Changing a minibinder against a MarR family regulator

The target was a DNA-binding MarR family transcriptional regulator from the Terrabacteria group, possibly a single domain of it.

Target sequence: MAKQKLSQKQEAVWTSYQRMRLRLAGQLNQELAQKTGLSEADFEILSLLSQKAEEPVRALALRCGLEWEKSRLSHQLRRMEARGLITRGECPEDNRGTVIRATELGRKLAIEARDCYEQAVQRYVMDVLTPEQLEALGSISERILKQLEKPHRS

Starting binder sequence: EDELSFYIEPPVESFIVIIITMDSGAVEVFVEDSDGVVLYSEYYYTDGDSDEDSQYAYLDGNELYKIRIENLDEKSGTLTVEIERIN

Modelled complex:
């Protein structure tokens, strides 16, 4: 089929969006690291661990929740364990897999990271949008997400 | 431990495309600022077919950045990394 090109205005809007998305991500990751020493990956994992009310979480459950490949998760957990953010263990009586638990340090830093993240989102995003723009952002996001769940081939 | 790293210093604020091509295995690619802060990271995997993938970053001009690539699997055949700046 013939290729369809974006108009000049469409291309400009798309470029502006991509610039904003990448710069915002970099800014948030910088502030997270400065305030807590955590990477985005550290924070994502610690956040998932905290959702389980401090119960140990099986590594498979983390993998599914993150939608990460096994080797990626294993490597990240090893780095986090070396830094004292998590511990890994096994339960010989009931459990065959590795279970993951946040340490006291991991939990403390995750709380600080969540506060840092929320404040930064407020500062860089929410404080600069009008109520109408915020509503539009939500609507735009939902519409695009729906398209990405698109039906199979026609 | 196989790790590759190199530095880039864009002359102006730019989109940077990091193009990874590899035969097999898995790597994680980190884009770090001069303080070692991970600004972006991506994971790439292929199971024996040569594959090309791209990572995007938006970086400040005249600042030094480190591209750090960690091998997450066994030694693989060929890993090619290309950097392209988009104005």
């Amino acid at each position: 089929m013939a290729k369809q090109k974006l108009s000049q205005k469409q291309e400009a809007v798309w470029t502006s969006y991509q610039r904003m998305r990448l710069r915002l991500a970099g800014q948030l990751n910088q502030e997270l690291a400065q305030k807590t020493g955590l990477s985005e990956a550290d924070f994502e994992i610690l956040s998932l661990l905290s959702q389980k009310a401090e119960e140990p979480v099986r590594a498979l459950a983390l993998r599914c929740g993150l939608e990460w490949e096994k080797s990626r998760l294993s490597h990240q957990l090893r780095r986090m364990e070396a830094r004292g953010l998590i511990t890994r263990g096994e339960c010989p009586e009931d459990n065959r897999g590795t279970v993951i638990r946040a340490t006291e340090l991991g939990r403390k830093l995750a709380i600080e990271a969540r506060d840092c993240y929320e404040q930064a989102v407020q500062r860089y995003v929410m404080d600069v949008l009008t109520p109408e723009q915020l509503e539009a952002l939500g609507s735009i996001s939902e519409r695009i997400l729906k398209q990405l769940e698109k039906p199979h081939r026609s | 431990e196989d790790e590759l790293s190199f530095y880039i210093e864009p002359p102006v604020e730019s989109f940077i495309v990091i193009i990874i091509t590899m035969d097999s295995g898995a790597v994680e690619v980190f884009v770090e600022d001069s303080d070692g802060v991970v600004l972006y990271s991506e994971y790439y995997y292929t199971d024996g077919d040569s594959d090309e993938d791209s990572q995007y970053a938006y970086l400040d001009g005249n600042e030094l950045y480190k591209i750090r690539i960690e091998n997450l699997d066994e030694k693989s055949g060929t890993l090619t990394v290309e950097i392209e700046r988009i104005n």

All structures were computed rather than measured, as was every judgment of whether a change strengthened, weakened or preserved binding.

The first mutant, G77V, matched the starting design in silico. Binder position 77 lay in a loop, where neither glycine nor valine kept steady contact with the target. The starting design remained the parent, the best design so far and the basis for the next change.

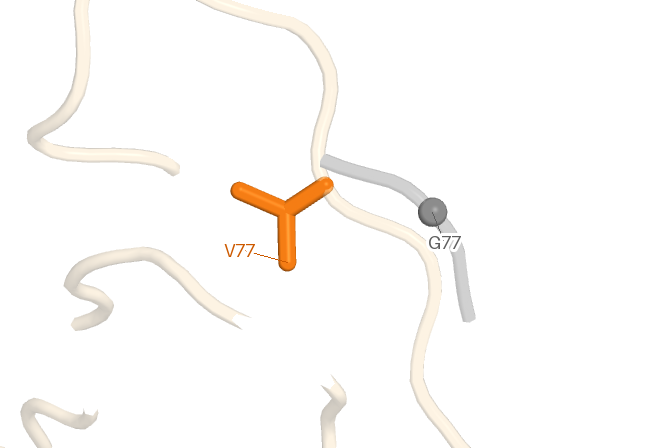
G77V, with the old binder laid onto the new pose and no target residue near enough to draw; close-ups show old side chains in gray, new ones in orange and target residues in blue. In every panel, a dashed line is a polar contact in that particular model; the description keeps to bonds found in a majority of the models.

L39F/Y43Q/L72M underperformed badly in silico. In the parent, binder Leu39 lay against target Gly26 and Gln30 and made a backbone hydrogen bond to Asn29. Binder Tyr43 rested on target Glu69 and Arg72 and hydrogen-bonded to Ser71, while binder Leu72 met target His75. With all three replaced, the binder could not be placed reliably, and none of the changes was kept.

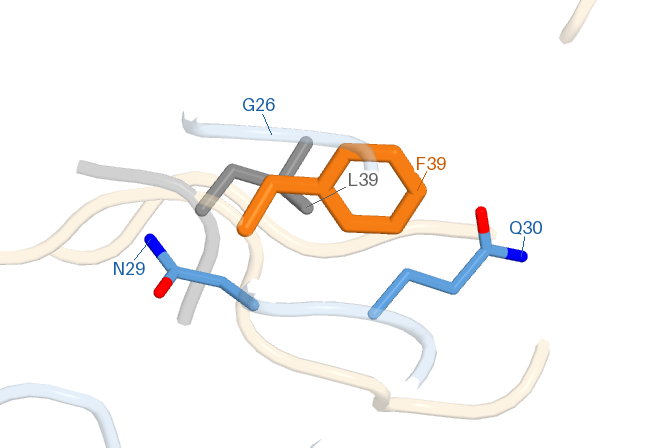
L39F beside target Gly26, Asn29 and Gln30.

E13K was expected to hurt binding. Glu13, in a binder loop, had formed a salt bridge with target Arg23, and lysine put a positive charge beside that arginine instead. Repulsion was the likely cause, although binder Phe15 also lost touch with target Thr15 and Gln18, and binder Asp33 lost its hydrogen bond to target Gln30. Glu13 stayed.

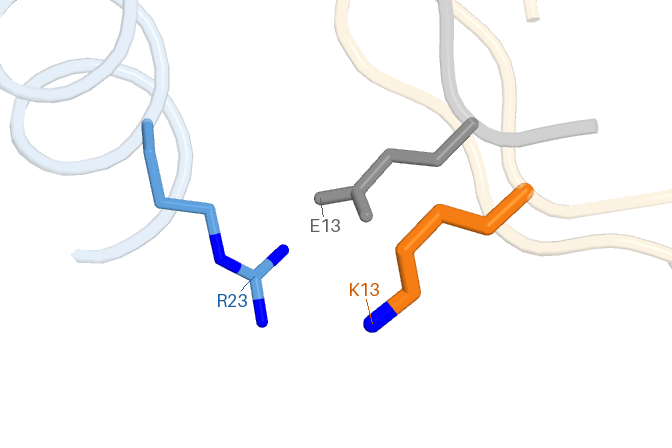
E13K next to target Arg23.

On its own, Y43Q underperformed the parent in silico and was dropped. The glutamine, on binder strand 4, still reached target Glu69 and Arg72, added Trp68, and traded the hydrogen bond to Ser71 for one to the Glu69 backbone. New contacts evidently did not make up for the ring, perhaps because a flat aromatic face suits an arginine better. The decline was smaller than with L39F/Y43Q/L72M, suggesting that the other changes there had added harm.

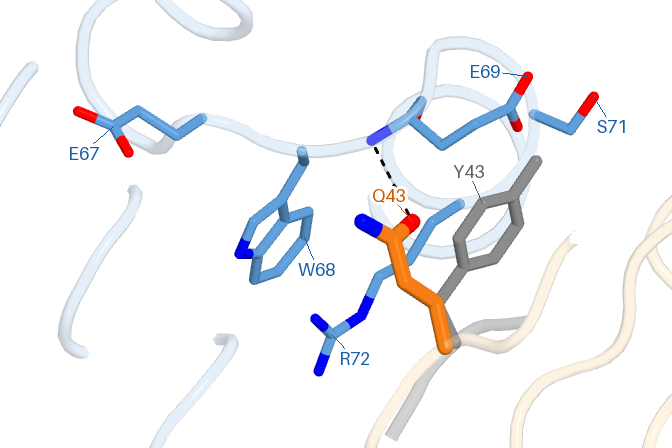
Y43Q among target Glu67, Trp68, Glu69, Ser71 and Arg72.

I16V/Y43F/Y45K outperformed the parent in silico and replaced it. Binder Phe43 kept a ring against target Glu69 and Arg72 but had no hydroxyl for Ser71, so that hydrogen bond appeared dispensable. Binder Lys45 came just within reach of target Glu69, an opposite charge, where tyrosine had made no steady contact. Position 16 stayed off the interface. No single change could be credited with the gain.

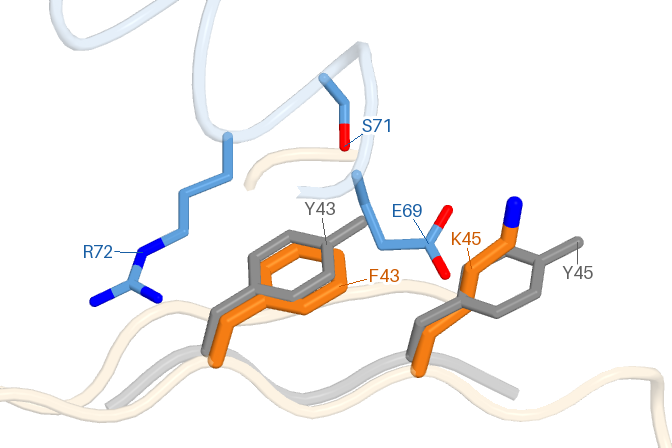
Y43F and Y45K near target Glu69, Ser71 and Arg72.

F15I/V38E was expected to help, and both changes were carried forward. On binder strand 2, isoleucine kept the contacts with target Arg19 and Leu22 while giving up those with Thr15 and Gln18, and binder Tyr56 lay against Leu22 as well. Loop position 38 went from grazing target Asn29 to forming a salt bridge with Arg79, although binder Arg68 now sat near that same positive charge. Either a better fit around Leu22 or the new charge pair might have been responsible.

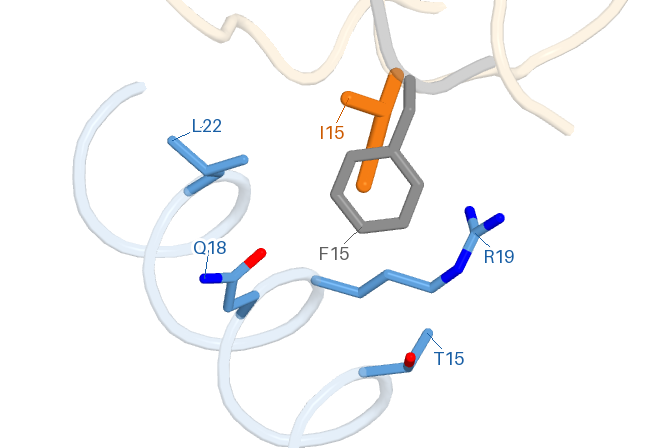
F15I with target Thr15, Gln18, Arg19 and Leu22.

A26Y/Y58H fell far below the parent in silico and was discarded. Binder position 26 only brushed target Ser71, before and after. On strand 5, binder Tyr58 had spanned target Arg19, Leu22 and Arg23, but the smaller histidine no longer reached Arg19. The salt bridge from binder Glu38 to target Arg79 also disappeared. Reduced coverage of the target helix was a plausible cause, though the bulk added at position 26 could have contributed.

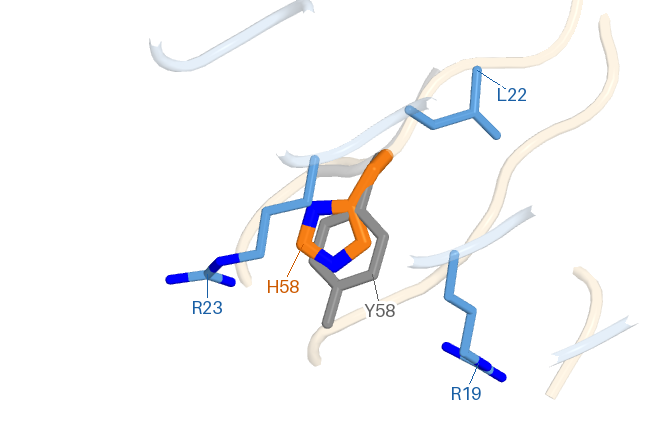
Y58H against target Arg19, Leu22 and Arg23.

E42Q/Y58E/E70K was expected to hurt severely, and it yielded no dependable model of the complex. Binder Glu42 had only skimmed target Arg72, but Tyr58 had covered target Leu22 and the neighboring arginines, a surface that glutamate would fill poorly despite its complementary charge. Binder Glu70 had hydrogen-bonded to target His75 and paired with Arg79, which would be likely to repel a lysine. The parent was retained.

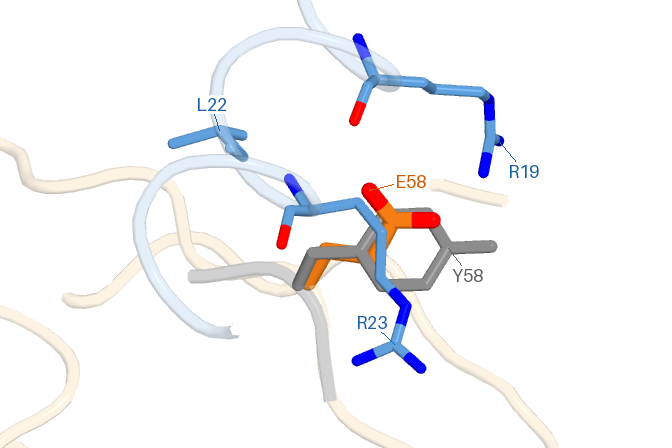
Y58E near target Arg19, Leu22 and Arg23, with the mutant laid onto the parent's pose.

A large drop in silico followed F30I/Y40G/E70K, which was set aside. Binder Phe30 had been at the fringe of target Arg79. Binder Tyr40 had nestled against target Leu22 and Gly26 and hydrogen-bonded to the Leu22 backbone. Glycine removed that whole side chain and tends to destabilize a strand, while Lys70 again reversed the charge that had faced target Arg79. The placement of the binder became uncertain, so these explanations rested on the parent's contacts alone.

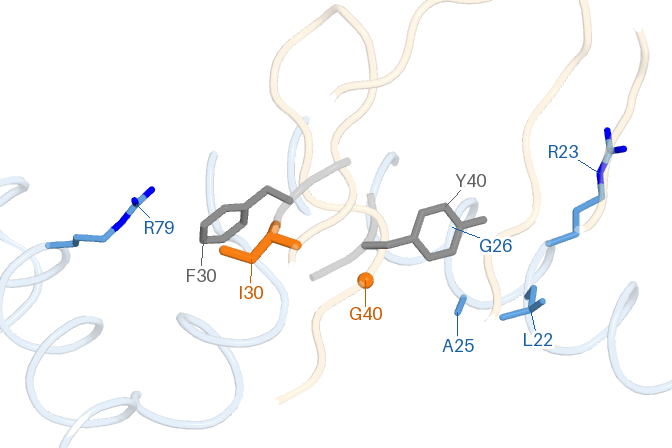
Y40G and F30I with target Leu22, Arg23, Ala25, Gly26 and Arg79.

E38F/I86L/N87R underperformed by a wide margin in silico and was not kept. Binder Phe38 leaned on target Ser39 in place of the glutamate's salt bridge to Arg79. Position 86 made no steady contact either way. At the binder's C-terminus, Arg87 made a backbone hydrogen bond to target Arg19, which asparagine had scarcely reached. The lost charge pair or the extra positive charge near an arginine-rich surface may have mattered, but the contacts did not settle the cause.

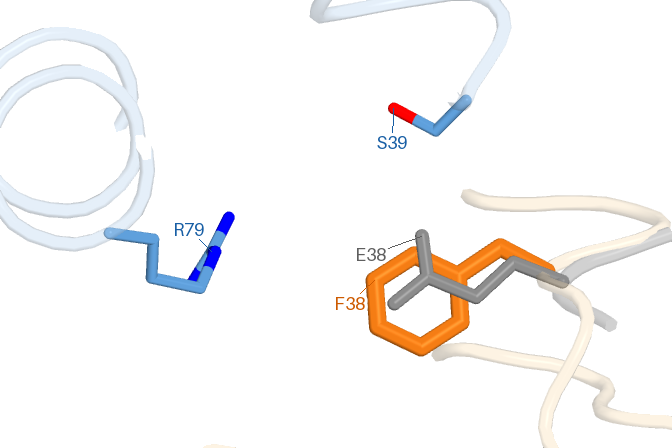
E38F with target Ser39 and Arg79.

L39M/Y40F/Y58R was expected to do great harm to binding. The parent residues all faced the same target helix, from Arg19 to Gln30. Phenylalanine at binder position 40 lacked the hydroxyl to bond with the target's Leu22 backbone, and Arg58 brought positive charge to a site flanked by target Arg19 and Arg23. Methionine was a milder substitute for binder Leu39. No trustworthy arrangement of the complex emerged, and the parent stood.

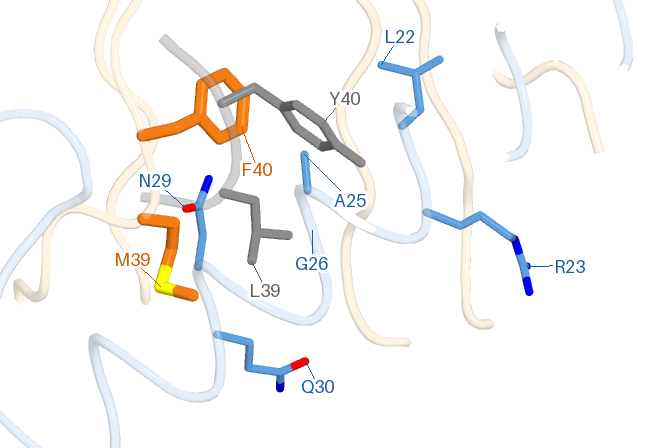
L39M and Y40F along target Leu22, Arg23, Ala25, Gly26, Asn29 and Gln30.

With E38K/A57S, the design underperformed heavily in silico and its position on the target was unresolved. Binder Ala57 had made only glancing contact with target Leu22, whereas Glu38 had paired with target Arg79. Charge reversal was the more obvious suspect, although an effect of serine on binder strand 5 could not be excluded. Neither change was adopted.

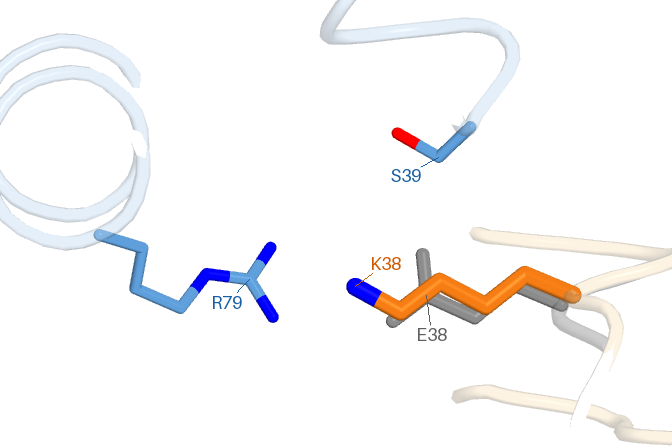
E38K near target Ser39 and Arg79, with the mutant laid onto the parent's pose.

Y40W/E70Q was also expected to hurt greatly and was rejected. Binder Trp40 lost the tyrosine's hydrogen bond and its fit against target Leu22 and Gly26, and merely grazed Asn29. Binder Gln70 lost the bonds to target His75 and Arg79. Elsewhere, binder Tyr58 slipped off target Arg19, and binder Glu38 moved from target Arg79 to Ser39. The larger ring may not have fitted against the helix, and a neutral amide could not supply the charge pair.

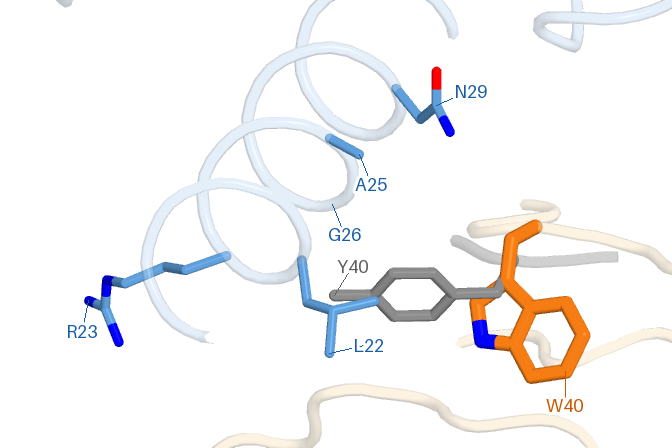
Y40W beside target Leu22, Arg23, Ala25, Gly26 and Asn29.

E42A/R68D came out level with the parent in silico, so it was not carried forward. Alanine at binder position 42 skimmed target Arg72, much as glutamate had. Aspartate at binder position 68 removed the like charge near target Arg79 but made no steady contact of its own. That apparent repulsion had probably cost little.

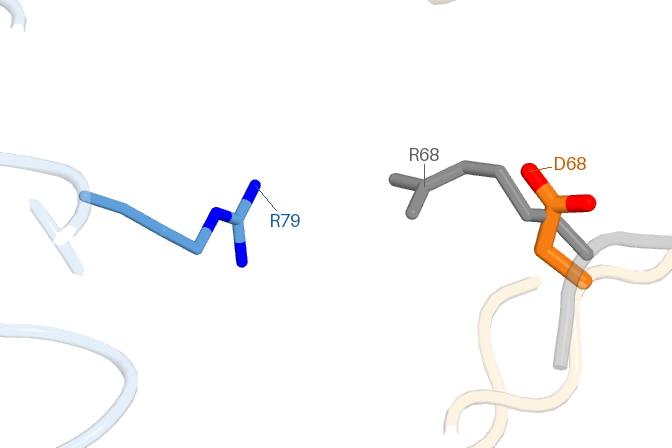
R68D near target Arg79.

E42K was expected neither to help nor to hurt, and the parent was kept. The lysine lost the faint contact that binder Glu42 had with target Arg72. Unlike the reversal at position 13, this one broke no salt bridge, which probably explained why it was tolerated.

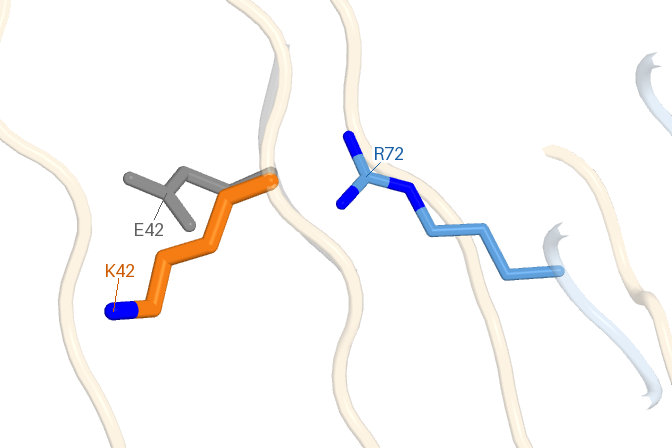
E42K near target Arg72.

L39K/N87D underperformed in silico and was dropped. Binder Lys39 kept the backbone hydrogen bond to target Asn29, touched Gly26 and hydrogen-bonded to Gln30. However, binder Asp33 lost its own bond to Gln30, and binder Glu38 lost its salt bridge to target Arg79. Binder Asp87 had no steady contact. The lysine may have displaced an existing partner of Gln30 while giving up leucine's nonpolar fit.

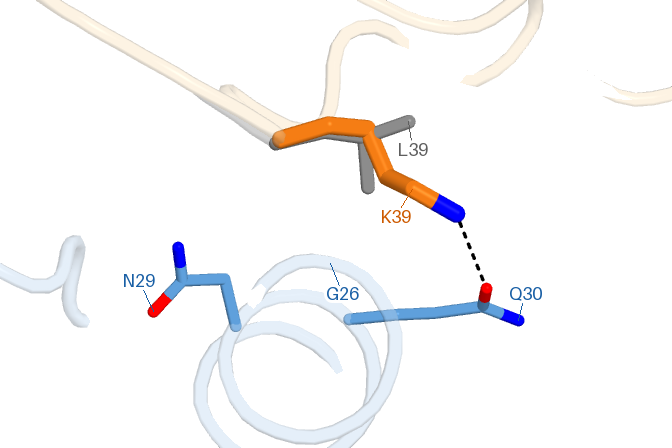
L39K with target Gly26, Asn29 and Gln30.

V37A outperformed the parent in silico and became the new parent. In this binder loop, valine had pressed against target Ala33, whereas alanine only lightly touched Gln30 and Ala33. Neighboring binder Glu38 left target Arg79 for Ser39, and binder Arg68 no longer sat close to Arg79. The smaller side chain may have let the loop settle more comfortably, though the contacts gave no clear reason. The result showed that the Glu38 salt bridge was not essential in the models.

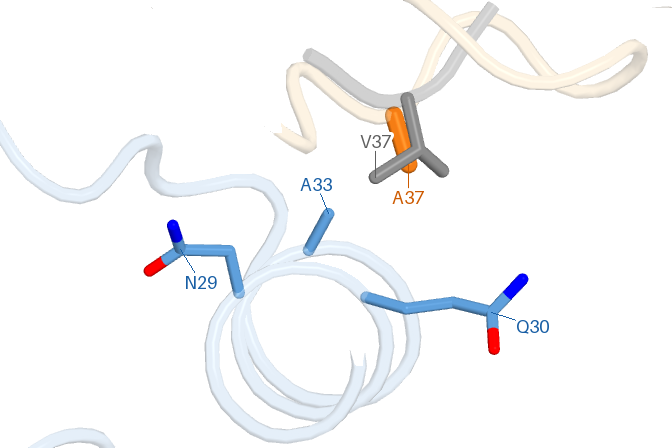
V37A beside target Asn29, Gln30 and Ala33.

E38I/Q55L/Y56Q held even with the parent in silico and was not adopted. Binder Ile38 rested on target Ser39 as glutamate had, and binder Gln56 took over the tyrosine's contact with target Leu22. Position 55 stayed clear of the target. With Glu38 already out of its salt bridge, there was apparently little to lose by removing its charge.

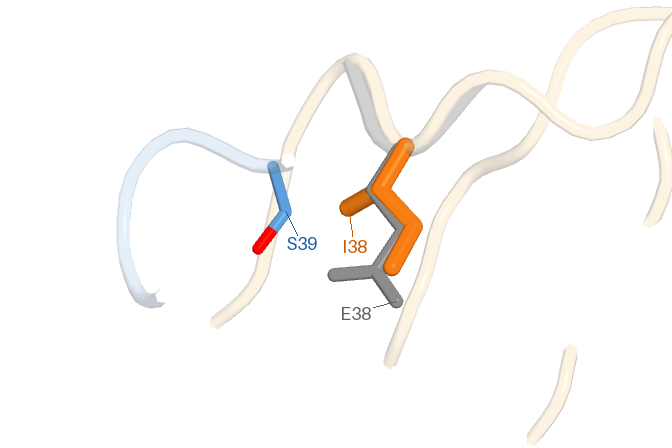
E38I next to target Ser39.

The best design overall was therefore the V37A mutant, which carried F15I/I16V/V37A/V38E/Y43F/Y45K relative to the start. It far outperformed the starting design in silico, and its interface was modelled with confidence.

Final binder sequence: EDELSFYIEPPVESIVVIIITMDSGAVEVFVEDSDGAELYSEFYKTDGDSDEDSQYAYLDGNELYKIRIENLDEKSGTLTVEIERIN

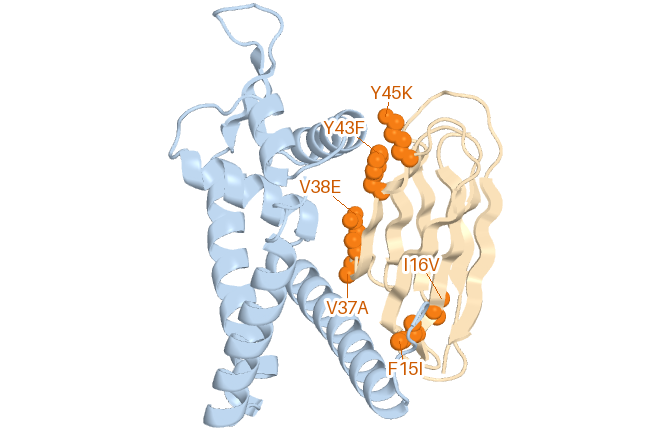
The whole final complex, with the target in pale blue, the binder in pale orange and side chains that differ from the start as orange spheres.

The predictions favored nonpolar and aromatic cover for the target helix around Leu22. Binder Ile15, Tyr40, Tyr56 and Tyr58 gathered there, with Tyr40 bonding to the target backbone and Tyr58 spanning Arg19 to Arg23. Every mutant that replaced Tyr40 or Tyr58 fared far worse, although each carried other changes too. Farther along that helix, the models favored keeping binder Leu39 and Asp33 at target Asn29 and Gln30, with a small alanine at binder position 37.

Around target Glu69, Arg72 and His75, they favored an aromatic ring over glutamine at binder position 43. The final model also had binder Lys45 in a salt bridge with Glu69, and binder Leu72 against Arg72 and His75. Acidic binder residues met the target's arginines: Asp60 paired with Arg23, Glu28 with Arg72 and Arg79, and Glu70 with Arg79 while also bonding to His75.

The predictions argued against lysine at binder position 13 and, less directly, at 38, 39 and 70, and against disturbing the tyrosines at 40 and 58. They were tolerant of the changes tried at binder positions 42, 55, 56, 68 and 77, and of isoleucine at 38 once Ala37 was in place.